A phenylalanine on a β-strand, with several lysines and arginines nearby, was the landmark of this site. The target was a Bacteroides protein containing an N-terminal domain like that of the DNA mismatch repair protein MutS.

Target sequence: MTSKDFIEAEAGNNGSIILYREGLFWKAYEKSAYAVCTQIKPLKAIKRRLKSLGGSEIVSVGFPCKHEQKYIGFLEHMETMPDRLVLRTLKPIDGQRFEEWKQELSSEHSVVGRRDACVQNLSRSDIPHGELIVRIRMFNLAESTPMDCILFVNELKKML

Starting minibinder: HLSAQEIVRIMMDEAQDEKDKAVEEAKTDPEARIMVKMLESYLNALDTLEMYLVYLEQEAEEQ

Backbone model:
């Protein structure tokens, strides 16, 4: 599915959380992401502006598949497929409130102040997680070839 | 000094640009379709890393 497909699937949504399995994560988009954040747990959302959407933005949230029971175990399933879930929300989704919430999210780029705090906090957590962060930060992106980047990302996946 | 999340975002932006070029080339060159599939797989891996880093940041802030 493309980003346009996710947006179209959410357009008439007023009572569902649609989850897609993408790698290690269940991911929700748009109104479903809003419902997760406001009715289940205020997970940090990612907002991206996409050229394929004419510069429009798309919002997503996710949680690890291994933590599924913790986040959605108590929700009624309306549809269950290996890579897609449709769950009933606890409350109806207010489309106007969703748009306001989406508008207020930072779209990106700069996390300067949080960068230092994040590194300090993660270095005090489990060694595998802190090592992942350190390896990414030490990667010499400016002098890497495309193949170097692909190999690097494949090595990181082995740590997950 | 870039954060891990900023580095991953840059890699994603660069890979997306390369994919957009490869998609255009694939209209006249079947071998460019192989590059499109490789870049799609790579972008999926990067998307997973980005979400994982965001999730870890949230977990650290709740400590």

All structures here were predicted by computer, and all outcomes were calculated from their interfaces rather than measured.

The binder began with two helices, the second lying across target Phe25 and Ile46. Each candidate carried several changes to the binder and was compared with the parent sequence, the best design up to that point.

## Candidate 1

Binding was evaluated for Glu14→Ile and Asp29→Ser, which neither helped nor hurt it in the prediction. Binder Glu14 had only grazed target Leu141, and isoleucine found no lasting partner. Position 29, in the binder's loop, made no steady contact with either side chain. The parent sequence was kept.

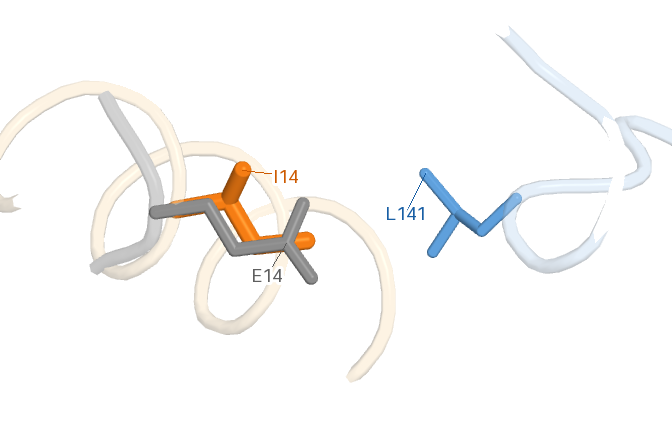
Glu14→Ile beside target Leu141, with the old side chain gray, the new one orange and target residues blue. Only one of the repeated predictions is pictured each time, with dashes for its possible hydrogen bonds; the discussion ignores those that don't recur across predictions.

## Candidate 2

It would seem that Arg9→Lys, Tyr52→Leu and Glu62→His left predicted affinity lower. No reliable pose emerged, so only the old contacts offered clues. Binder Tyr52 had rested on target Phe25 and hydrogen-bonded to target His129, a bond leucine cannot make. Histidine was a poor substitute for the salt bridge from binder Glu62 to target Lys41, while lysine retained the positive charge near target Arg48.

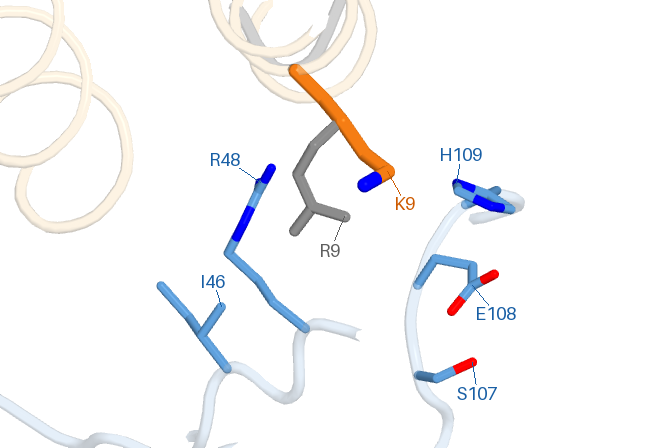
Arg9→Lys, overlaid on the earlier pose, near target Ile46, Arg48 and Glu108.

## Candidate 3

As a result of Glu57→Gly, Glu61→Tyr and Glu62→Phe, predicted affinity was lost, and the binder could not be placed with confidence. The three glutamates had met target Lys44 and Lys41, the last two through salt bridges. Removing these acids probably spoiled the charge match, and glycine may also have weakened the helix.

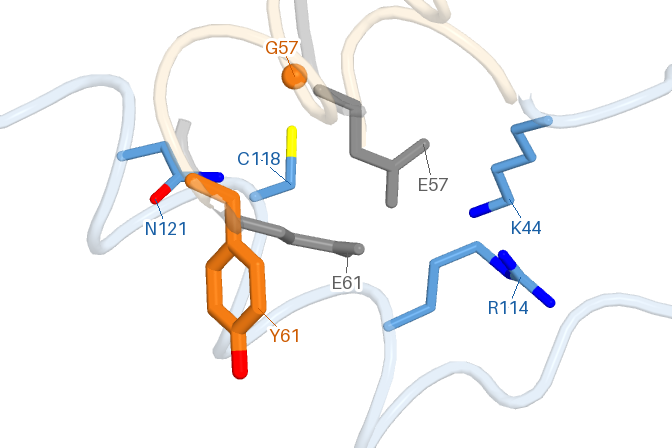
Glu57→Gly and Glu61→Tyr near target Lys44, Arg114 and Cys118.

## Candidate 4

Tyr55→Met and Glu62→Tyr were evaluated together and hurt predicted binding badly, leaving the pose uncertain. Binder Tyr55 had sat against target Phe25, Phe63 and Pro64 and hydrogen-bonded to target Tyr71. Methionine offers neither a ring nor a hydroxyl, though the missing acid at position 62 could also have been responsible.

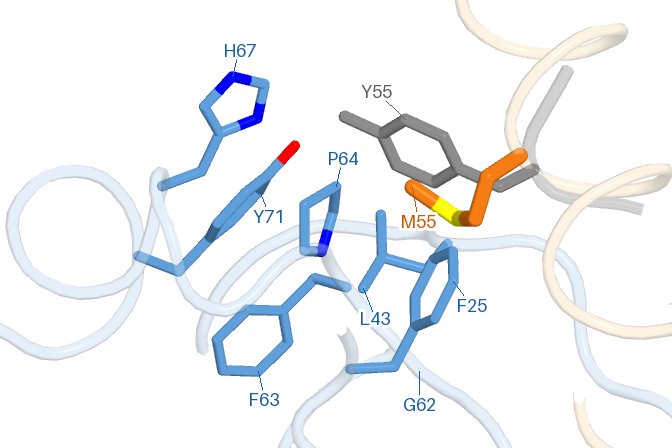
Tyr55→Met among target Phe25, Phe63, Pro64 and Tyr71.

## Candidate 5

Tyr42→Arg, Thr48→Ala and Glu61→Arg seemed to leave modelled affinity about where it was. Binder residue 42 traded packing on target Cys149, Ile150 and Val153 for contacts with target Leu141 and Ala142, including a backbone hydrogen bond. The other two positions lost their hold on target Phe25 and Lys44. As the pose shifted, binder Asp47 gained a salt bridge to target Arg48, so gains may have offset losses. The parent sequence stayed.

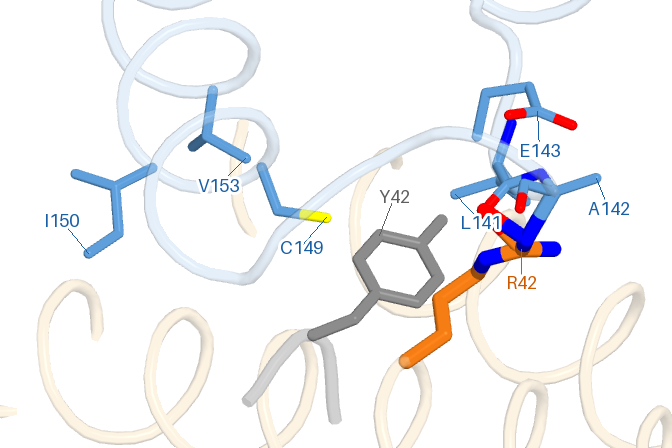
Tyr42→Arg near target Leu141, Ala142, Ile150 and Val153.

## Candidate 6

With Arg9→Ile, Leu46→Val and Leu53→Gln, much of the predicted affinity was lost, and no dependable pose was found. The binder's two leucines had covered target Val153 and Ile136. Shortening one and making the other polar plausibly weakened that hydrophobic packing, outweighing any relief from removing a positive charge beside target Arg48.

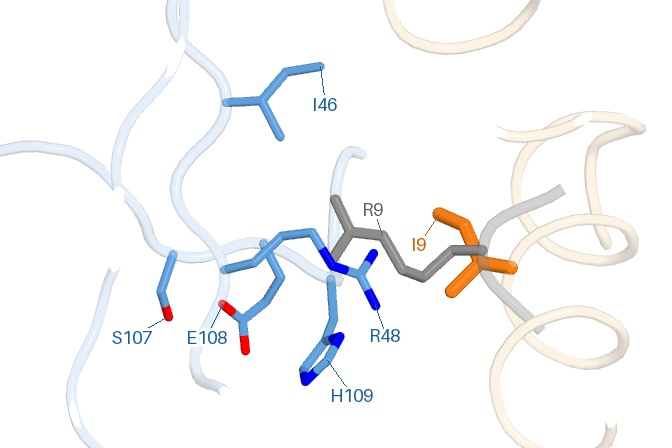
Arg9→Ile, overlaid on the earlier pose, near target Ile46, Arg48 and Glu108.

## Candidate 7

Binding was modelled for Ser3→Asn, Met51→Glu and Glu62→Asp, which hurt it severely and left the binder's placement unresolved. Binder Ser3 had been peripheral, but Met51 had nestled among target Phe25, Lys27, Ile46, Val61 and Gly62. Burying a charge there may have been costly even with a lysine nearby, and the shorter aspartate may have fallen short of target Lys41.

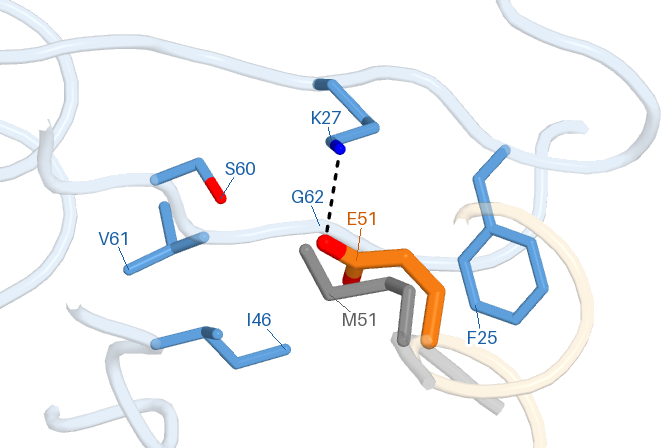
Met51→Glu among target Phe25, Lys27, Ile46 and Gly62.

## Candidate 8

It would seem that Gln5→Leu, Glu14→Ile and Thr48→Ile left predicted affinity higher. Positions 5 and 14 made no steady target contact, while binder residue 48 moved from target Phe25 to target Glu22. In the shifted pose, binder Asp20 paired with target Lys51 and binder Tyr55 reached target Leu43, although some first-helix contacts disappeared. No single change could be credited, and all three entered the parent sequence.

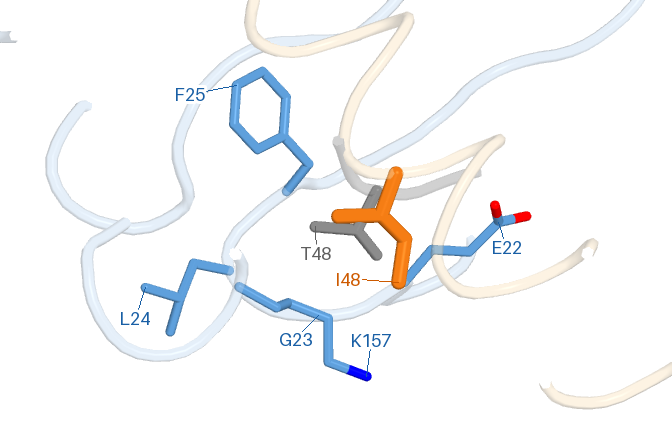
Thr48→Ile near target Glu22, Gly23 and Phe25.

## Candidate 9

As a result of Asp47→Glu and Gln58→Phe, computed affinity fell sharply, with no trustworthy pose. Binder Gln58 had hydrogen-bonded to the target backbone at Pro42 and Lys44, which a phenyl ring cannot do. The longer acid at position 47 may also have upset a balance between attraction to target Lys27 and repulsion from target Glu22.

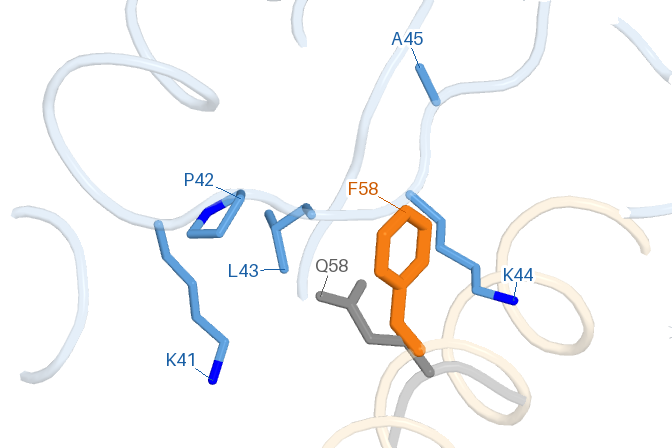
Gln58→Phe, overlaid on the earlier pose, beside target Pro42, Leu43 and Lys44.

## Candidate 10

Binding was evaluated for Ala4→Lys and Asp20→Leu, which helped it greatly in the prediction. Position 4 had no steady target contact before or after. Binder residue 20 exchanged its salt bridge with target Lys51 for packing on Lys51 and Ser52, a reminder that lysine has a hydrocarbon stem as well as a charge. The pose shifted, bringing binder Glu6 and Ile10 onto target Val111, and Ile10 onto target Arg115. This reseating of the first helix may explain the gain. Both changes were carried forward.

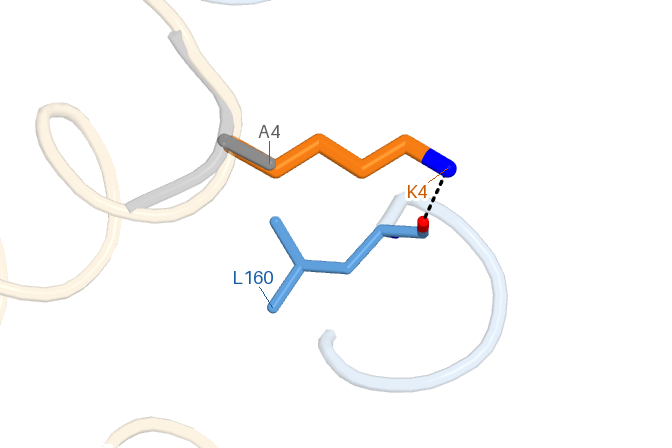
Ala4→Lys near target Leu160, with the old binder overlaid on the new pose.

## Candidate 11

Asp17→Glu, Val54→Ile and Glu62→Ile appeared to leave predicted affinity far lower, and the pose became unreliable. Binder Asp17 had bridged target Lys51 and Arg115, and binder Val54 had fitted against target Lys44 and Ile46. An extra carbon might have disturbed either fit, and isoleucine at position 62 could not pair with target Lys41.

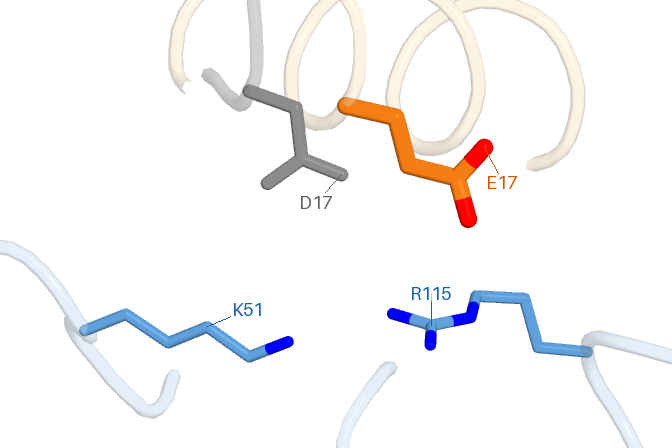
Asp17→Glu beside target Lys51 and Arg115.

## Candidate 12

Following Ile14→Glu, Met38→Asn and Met51→Tyr, a great deal of modelled affinity was lost. Binder Ile14 had by now settled on target Arg115 and Val119, contacts that glutamate did not keep. Binder Tyr51 hydrogen-bonded to target Ser60 but no longer touched target Phe25, and binder Tyr55 left target Phe63. Position 38 had no steady target contact either way. The lost packing probably outweighed the new hydrogen bonds.

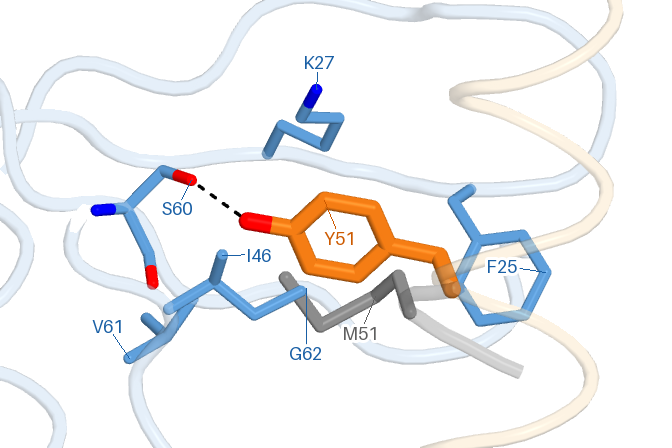
Met51→Tyr among target Phe25, Lys27, Ile46 and Ser60.

## Candidate 13

Glu6→Asp, Met51→Gln and Tyr55→Trp were evaluated next and helped predicted binding. The pose shifted, but binder residue 6 stayed on target Val111. Binder Gln51 kept the packing on target Phe25 and Ile46 while adding hydrogen bonds to target Lys27 and the Gly62 backbone. Its neutral amide can both donate and accept such bonds, which may suit this partly polar spot.

Binder Trp55 gave up target Leu43 and the hydrogen bond to target Tyr71, but its broader ring lay against target Phe25, Phe63, Pro64, His67 and Tyr71. The three changes joined the parent sequence with their separate contributions unknown.

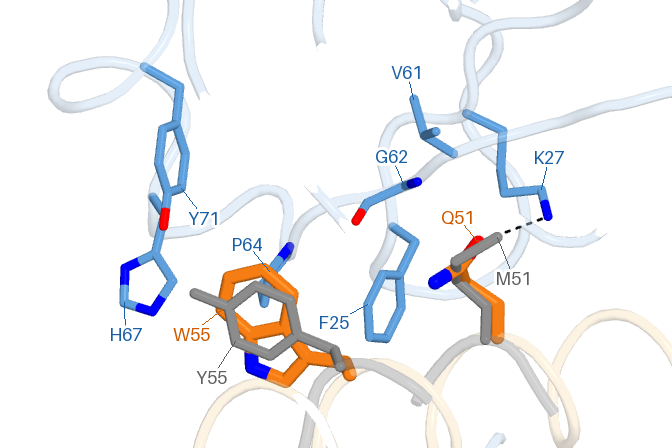
Tyr55→Trp and Met51→Gln near target Phe25, Lys27, Gly62, His67 and Tyr71.

## Candidate 14

It would seem that Asp47→Trp and Glu50→Phe left computed affinity much lower. Tryptophan removed a repulsion from target Glu22, and both rings touched target Ile46 and Glu108. However, the salt bridge from binder Glu50 to target Arg48 vanished, and the pose moved, taking binder Asp6 off target Val111. The added bulk apparently did not compensate on this charged surface.

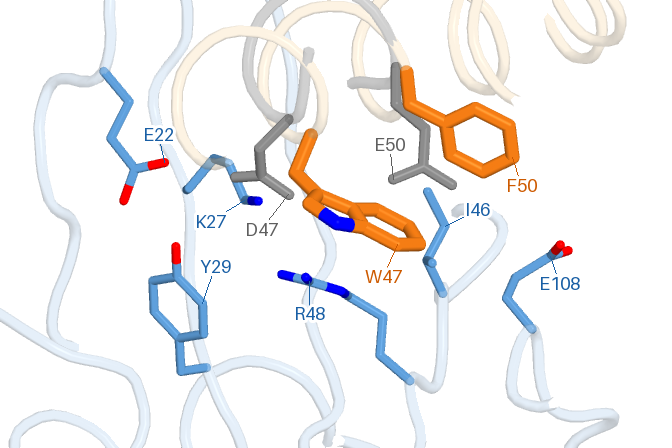
Asp47→Trp and Glu50→Phe near target Ile46, Arg48 and Glu108.

## Candidate 15

As a result of Gln16→Val, Ala45→Phe and Val54→Ile, predicted affinity dropped steeply, and no convincing pose remained. Binder Gln16 had hydrogen-bonded to the target backbone at Arg49 and Lys51, which valine's side chain cannot do. Binder Ala45 had made no steady target contact. Val54→Ile had now featured in two large losses, though never alone.

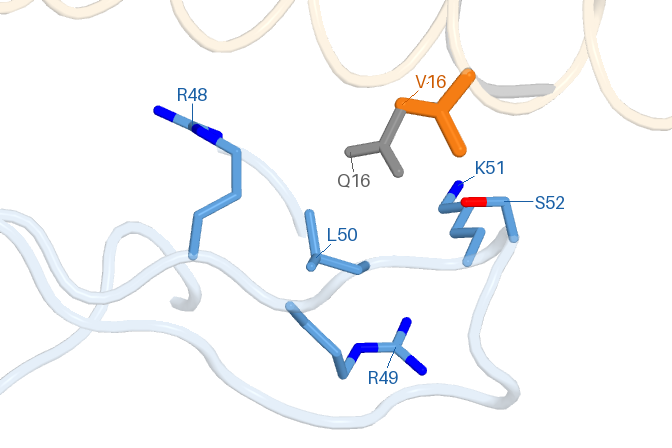
Gln16→Val, overlaid on the earlier pose, beside target Arg49, Leu50 and Lys51.

## Candidate 16

Binding was modelled for Glu18→Asp and Leu20→His, which hurt it. Position 18 lost only a glancing touch on target Arg137, while binder His20 kept target Lys51 but not Ser52. The pose shifted, and binder Asp13 and Ile14 lost target Lys51 and Arg115, respectively. Leucine may have seated the first helix better than the more polar histidine.

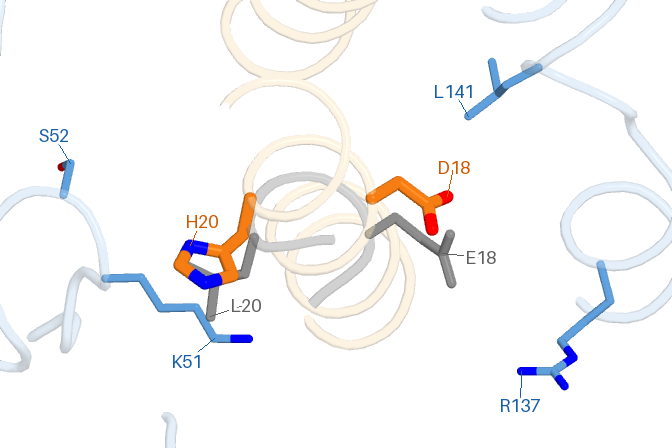
Leu20→His and Glu18→Asp near target Lys51, Ser52 and Arg137.

## Candidate 17

Arg9→Thr, Ala45→Ser and Gln58→Arg seemed to leave predicted affinity lower. Binder Thr9 escaped repulsion from target Arg48 and touched target Val111, and binder Ser45 reached target Leu141. Binder Arg58, however, lost glutamine's hydrogen bond to the target Lys44 backbone and placed a positive charge near target Lys41. That may explain why binder Glu62 lost its salt bridge to the same lysine.

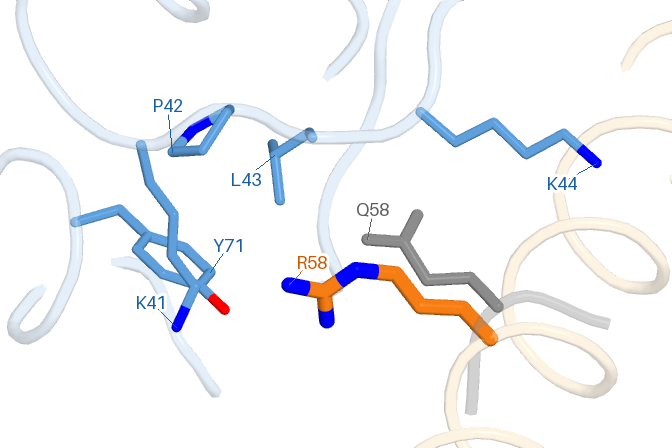
Gln58→Arg near target Lys41, Leu43 and Lys44.

## What the predictions favored

Candidate 13 was the best design overall, with a confidently modelled interface and predicted binding far better than the start. It combined Ala4→Lys, Gln5→Leu, Glu6→Asp, Glu14→Ile, Asp20→Leu, Thr48→Ile, Met51→Gln and Tyr55→Trp.

Final sequence: HLSKLDIVRIMMDIAQDEKLKAVEEAKTDPEARIMVKMLESYLNALDILEQYLVWLEQEAEEQ

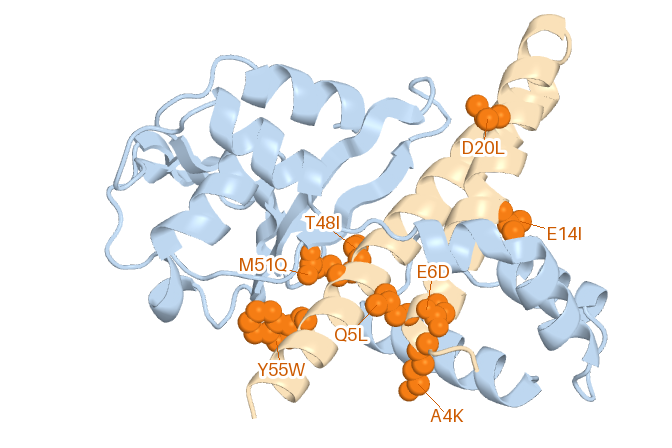
The final complex, with the target pale blue, the binder pale orange and side chains that differ from the start as orange spheres.

Because changes came in groups, the preferences at individual positions remained inferences. Around target Phe25, the predictions favored aromatic rings at binder positions 52 and 55, with tryptophan at 55, a slender neutral side chain such as glutamine at 51, and isoleucine at 48. Valine at 54 covered target Ile46, and glutamines at 16 and 58 bonded to the target's backbone.

The target's basic residues were best met by both charge and packing. Binder aspartates at 13 and 17 paired with target Lys51 and Arg115, and glutamates at 50 and 62 with target Arg48 and Lys41, respectively. Hydrophobic side chains at binder positions 10, 14 and 20 lay against target Arg115 or Lys51.

The predictions disfavored candidates that stripped acids from the binder's C-terminal end, replaced the backbone-binding glutamines, put glutamate or tyrosine at position 51, or set bulky rings at 47 and 50.